Designing a nanobody against oxidized purine nucleoside triphosphate hydrolase

The target is oxidized purine nucleoside triphosphate hydrolase: MSAPVTLCFLLRDGSAGEEVLLGLKKTGFGAGKVVGIGGHVEPGESTVAAICREVAEETSLVVGAMDLIPAGTVAFEFPAKPEWDMFTTVYLCRDFDGEAVESDEITPQWHPVAKLPHAQMWADASHWLPAFLSGERGHWRVVLNDDNETVASSNHTPPRGAVPAENTGS

The starting nanobody, numbered sequentially along its chain: QVQLQESGGGLVQAGGSLRLSCTTSGFDSSNALLSWFRQAPGEEREFVGRIVTKTGITRYADSVKGRFTISRDNAKNTFYLQMNSLKTEDTAVYYCAAEPLRTAEIYWGQGTQVTVSS

Nothing here is measured in a lab: every structure and every effect is a computed prediction.

What happens when the binder takes I57S + I106V? Predicted affinity rises, and this design becomes the baseline. In CDR2, I57 grazes target D97 and G98, while serine grazes only D97. In CDR3, I106 rests against target A65 and M66, while the shorter valine keeps only M66. These contacts do not explain the gain, and neither substitution can be credited alone.

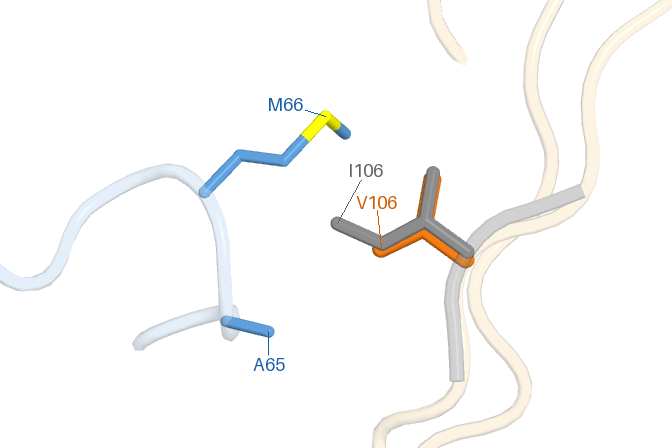
I106V beside target A65 and M66, with the old side chain gray, the new one orange and target residues blue. Only one of the repeated predictions is pictured each time, with dashes for its possible hydrogen bonds; only those that persist from model to model count as bonds in the text.

How does S35I in CDR1 fare? It is predicted to be very harmful and is dropped. Serine only brushes target M66, and with isoleucine the binder cannot be placed reliably. A branched, nonpolar side chain may fit poorly here.

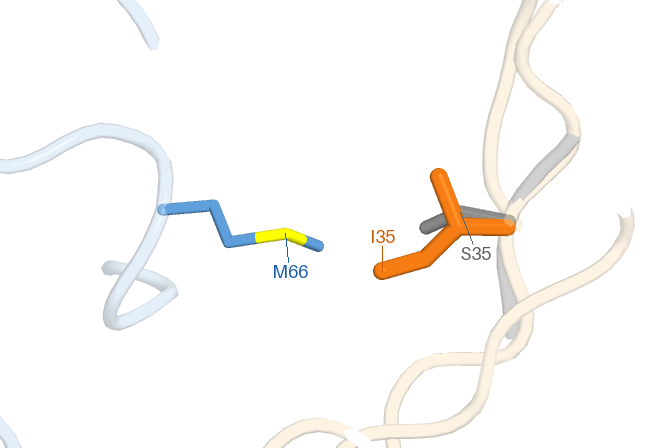
S35I beside target M66.

What about T55S + V106I? The pair is predicted to be neutral, so the baseline stands. Neither threonine nor serine at CDR2 position 55 holds a consistent target contact. Isoleucine regains target A65 alongside M66, suggesting that this extra contact matters little.

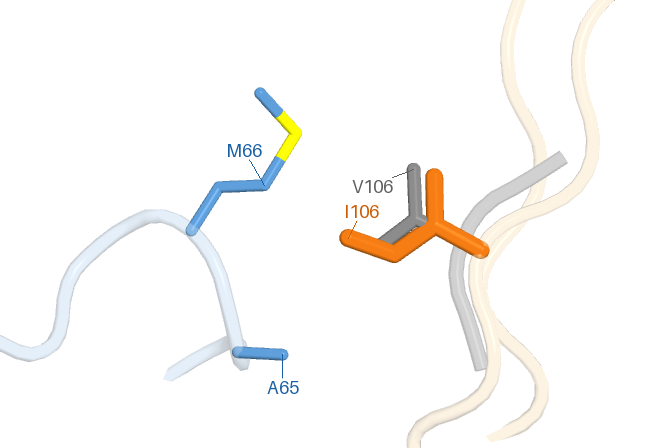
V106I beside target A65 and M66.

What does E99Q do in CDR3? It is expected to reduce affinity, so E99 stays. Both side chains lie against target G64 and A65 and hydrogen-bond to the A65 backbone, and binder L33 even gains contact with target V62. The lost charge may matter, but the contacts do not show why.

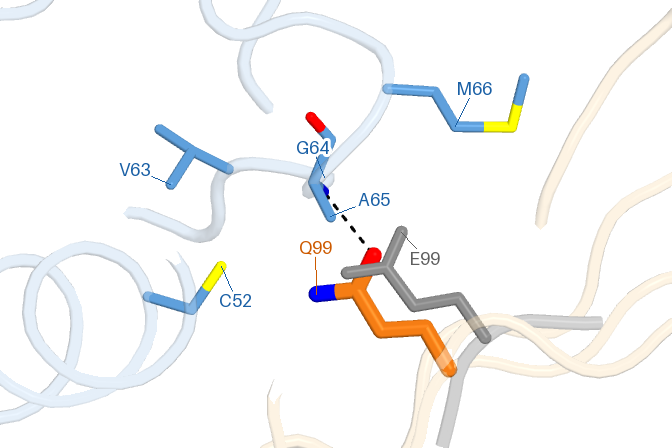
E99Q with target C52, V63, G64, A65 and M66.

How does A104L, also in CDR3, turn out? Predicted affinity falls sharply, and alanine is retained. Its methyl group sits against V48 and A49 on a target helix, whereas the leucine variant has no dependable pose. The larger side chain may be hard to accommodate against that helix.

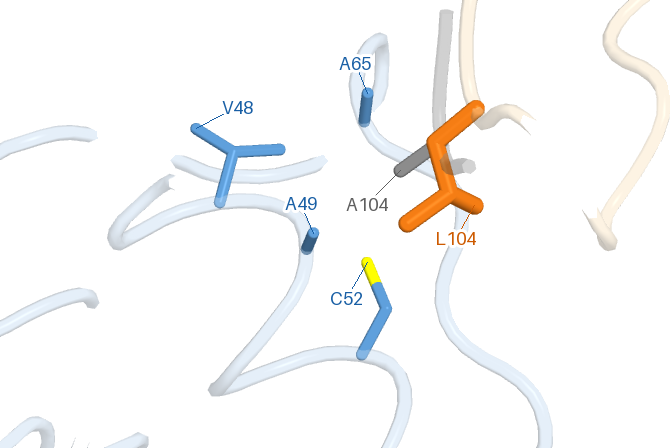
A104L with target V48, A49, C52 and A65.

What follows from S35R? It is predicted to be beneficial and joins the baseline. Where serine hardly reaches target M66, arginine lies against it and forms a salt bridge with target D67. Binder R50 switches from target D67 and D97 to D95, binder R59 releases D67, and binder T55 and S57 gain hydrogen bonds to D97. A long stem with a positive tip appears to suit a methionine next to an aspartate.

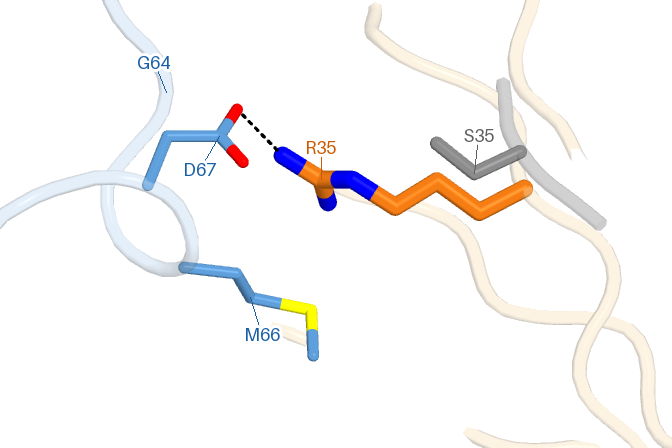
S35R with target G64, M66 and D67.

Where does R35S + V106D lead? It is predicted to be strongly deleterious and is discarded. The baseline residues both contact target M66, with R35 also pairing with D67, but the variant's placement is uncertain. Since it differs from the previous baseline only by V106D, aspartate is implicated, probably because it puts a charge against nonpolar M66.

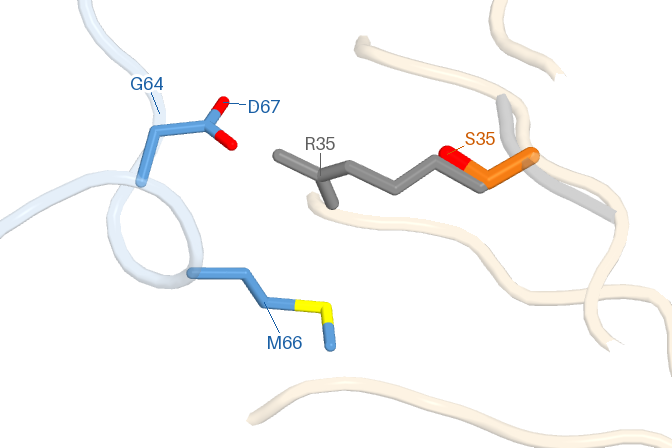
R35S, laid onto the earlier design's pose, with target G64, M66 and D67.

What is the effect of T55R? It is expected to enhance affinity and is carried forward. Threonine hydrogen-bonds to target D97, while arginine forms a salt bridge with it and hydrogen-bonds to the backbones of target S60 and D97. Binder R50 also recovers its bridge to D97. Greater reach and a positive charge seem well matched to these loops.

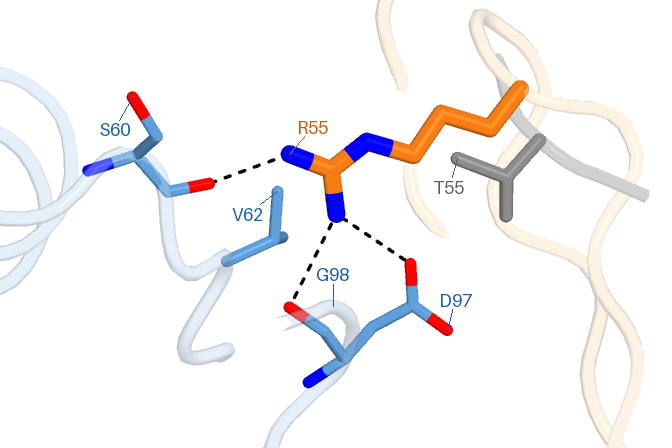
T55R with target S60, V62, D97 and G98.

How does R55K + S57R compare? Predicted affinity falls, leaving the baseline unchanged. Lysine keeps none of R55's bonds to target S60 and D97. R57 replaces serine's hydrogen bond to D97 with packing and a salt bridge, while binder R50 trades D97 for target D67. The new bridge may not repay the losses, though this round cannot separate the substitutions.

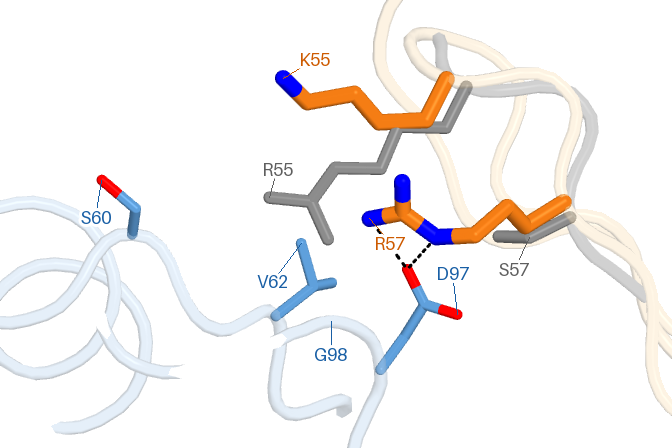
R55K + S57R with target S60, V62, D97 and G98.

What does A104L do on the present baseline? It is predicted to be harmful and is set aside. Alanine now contacts target A49, and leucine touches both A49 and C52. Extra contact need not mean better fit, and limited room beside the helix remains a plausible explanation.

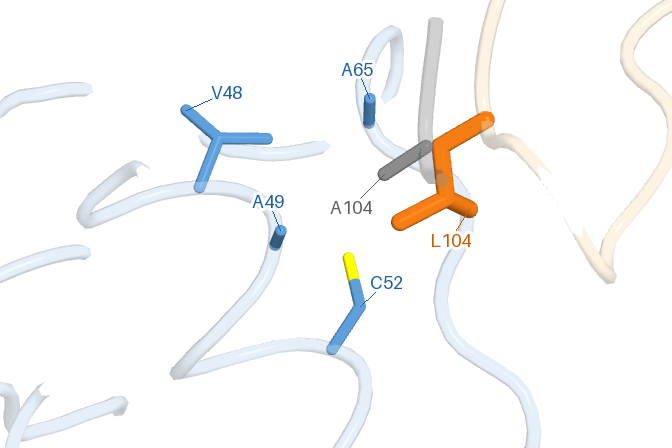
A104L with target V48, A49, C52 and A65.

What comes of E99V + V106Y? The pair is expected to reduce affinity greatly and is not kept. In the baseline, E99 meets target G64 and A65, and V106 meets target M66, but the variant has no trustworthy pose. Valine cannot supply glutamate's side-chain hydrogen bond, and tyrosine may crowd M66. Either or both could be responsible.

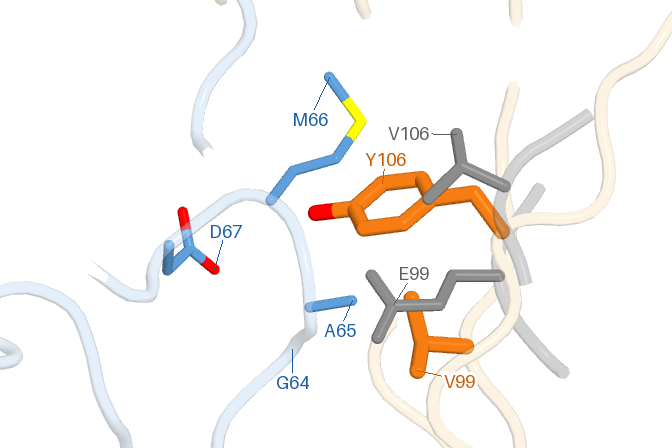
E99V + V106Y with target G64, A65, M66 and D67.

How does the interface respond to R35E? Predicted affinity falls steeply, so R35 remains. Glutamate loses the salt bridge to target D67 and only skims M66. Binder R50 and R59 turn to D67, R50 giving up target D95, while R55 loses its bonds to target D97 as R59 gains one. Repulsion between E35 and D67 is a likely cause.

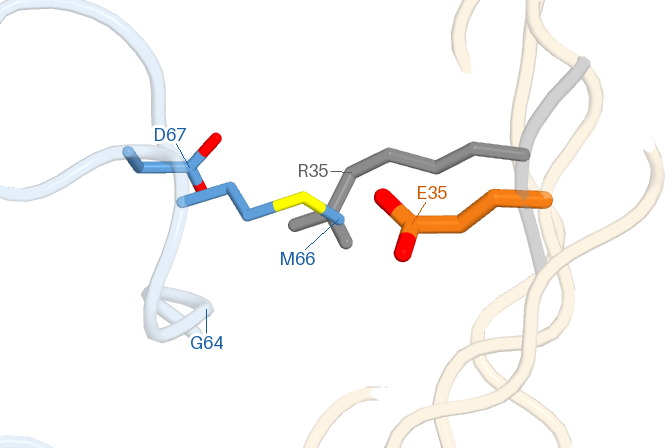
R35E with target G64, M66 and D67.

What about R55W? It is predicted to be deleterious, and arginine stays. Tryptophan lies against target V62 and D97 but gives up the salt bridge to D97 and the backbone hydrogen bonds to S60 and D97. Aromatic packing apparently does not replace those polar interactions.

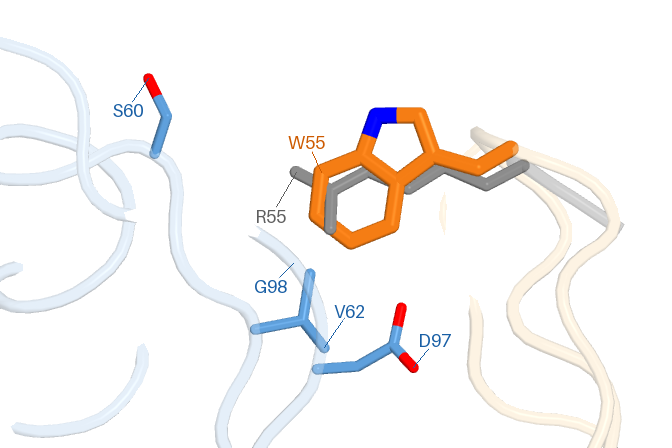
R55W with target S60, V62, D97 and G98.

What happens with R35Q + E99I? The combination is predicted to be severely harmful and is rejected. The binder's position becomes unclear, so new contacts cannot be read. Glutamine lacks the charge that pairs with target D67, and isoleucine's side chain cannot hydrogen-bond to target A65, but each one's share of the loss is unknown.

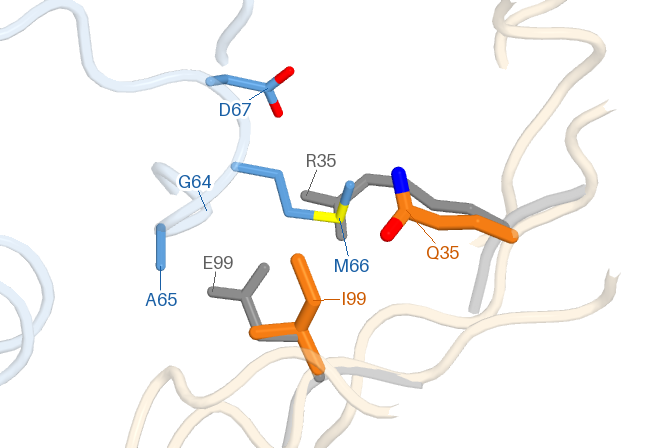
R35Q + E99I, laid onto the earlier design's pose, with target G64, A65, M66 and D67.

How does L33G in CDR1 play out? Predicted affinity falls a long way, and leucine is kept. L33 rests on target V62, whereas the glycine variant cannot be positioned with confidence. Removing the side chain probably costs a hydrophobic contact and may also loosen the loop.

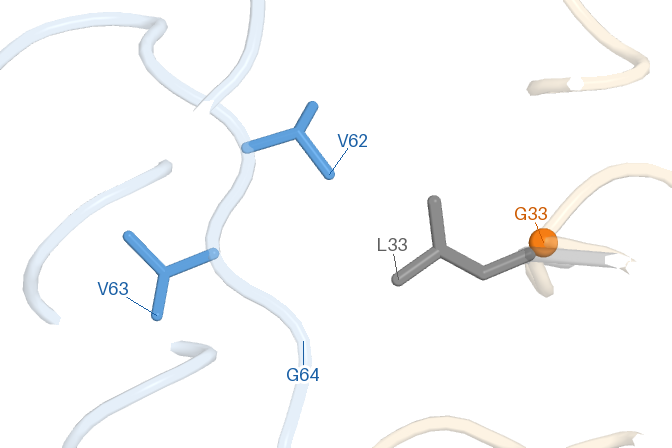
L33G, laid onto the earlier design's pose, with target V62, V63 and G64.

What does R55F bring? It is expected to reduce affinity, and the baseline holds. Phenylalanine contacts target V62, D97 and G98 in place of arginine's bonds to S60 and D97. Binder R50 gains a bridge to target D67, and R59 a hydrogen bond to the target F96 backbone. Even so, as with tryptophan, a ring seems a poor exchange for arginine's polar tip.

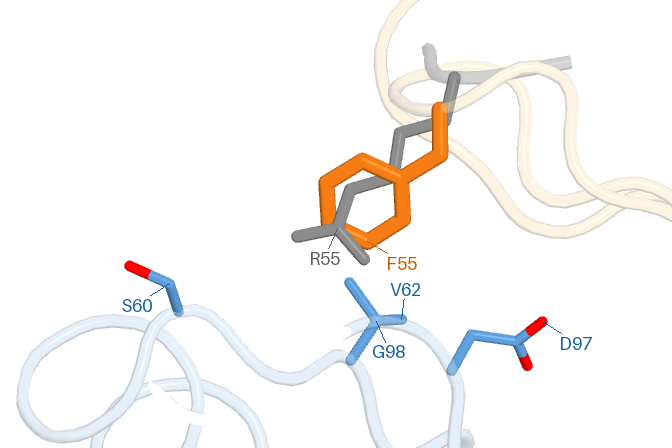
R55F with target S60, V62, D97 and G98.

The best design carries S35R + T55R + I57S + I106V and is predicted to bind far better than the starting nanobody: QVQLQESGGGLVQAGGSLRLSCTTSGFDSSNALLRWFRQAPGEEREFVGRIVTKRGSTRYADSVKGRFTISRDNAKNTFYLQMNSLKTEDTAVYYCAAEPLRTAEVYWGQGTQVTVSS

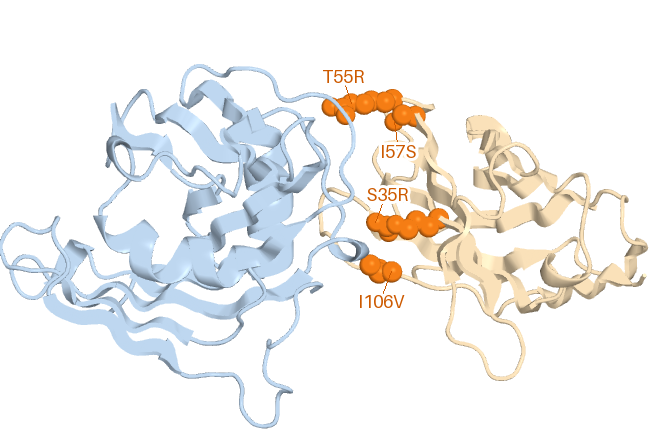
The whole final complex, with the target pale blue, the binder pale orange and the side chains that differ from the start as orange spheres.

What, then, does this target want from a binder? The predictions favor arginines facing its acidic residues: binder R35 at target D67, R55 at D97, R50 at D95 and D97, and R59 at D95. Single substitutions support R35 and R55, while the other two are suggested by contacts alone. Beside these charges, the predictions favor nonpolar packing, with binder L33 and L101 on target V62, binder F37, V106 and W108 around target M66, and a small A104 against target A49. Glutamate is preferred at binder position 99, where it bonds to the target A65 backbone.

In the binder, the predictions argue against glutamate or isoleucine at 35, aromatic rings at 55, glutamine at 99, leucine's bulk at 104, aspartate at 106 and loss of the side chain at 33.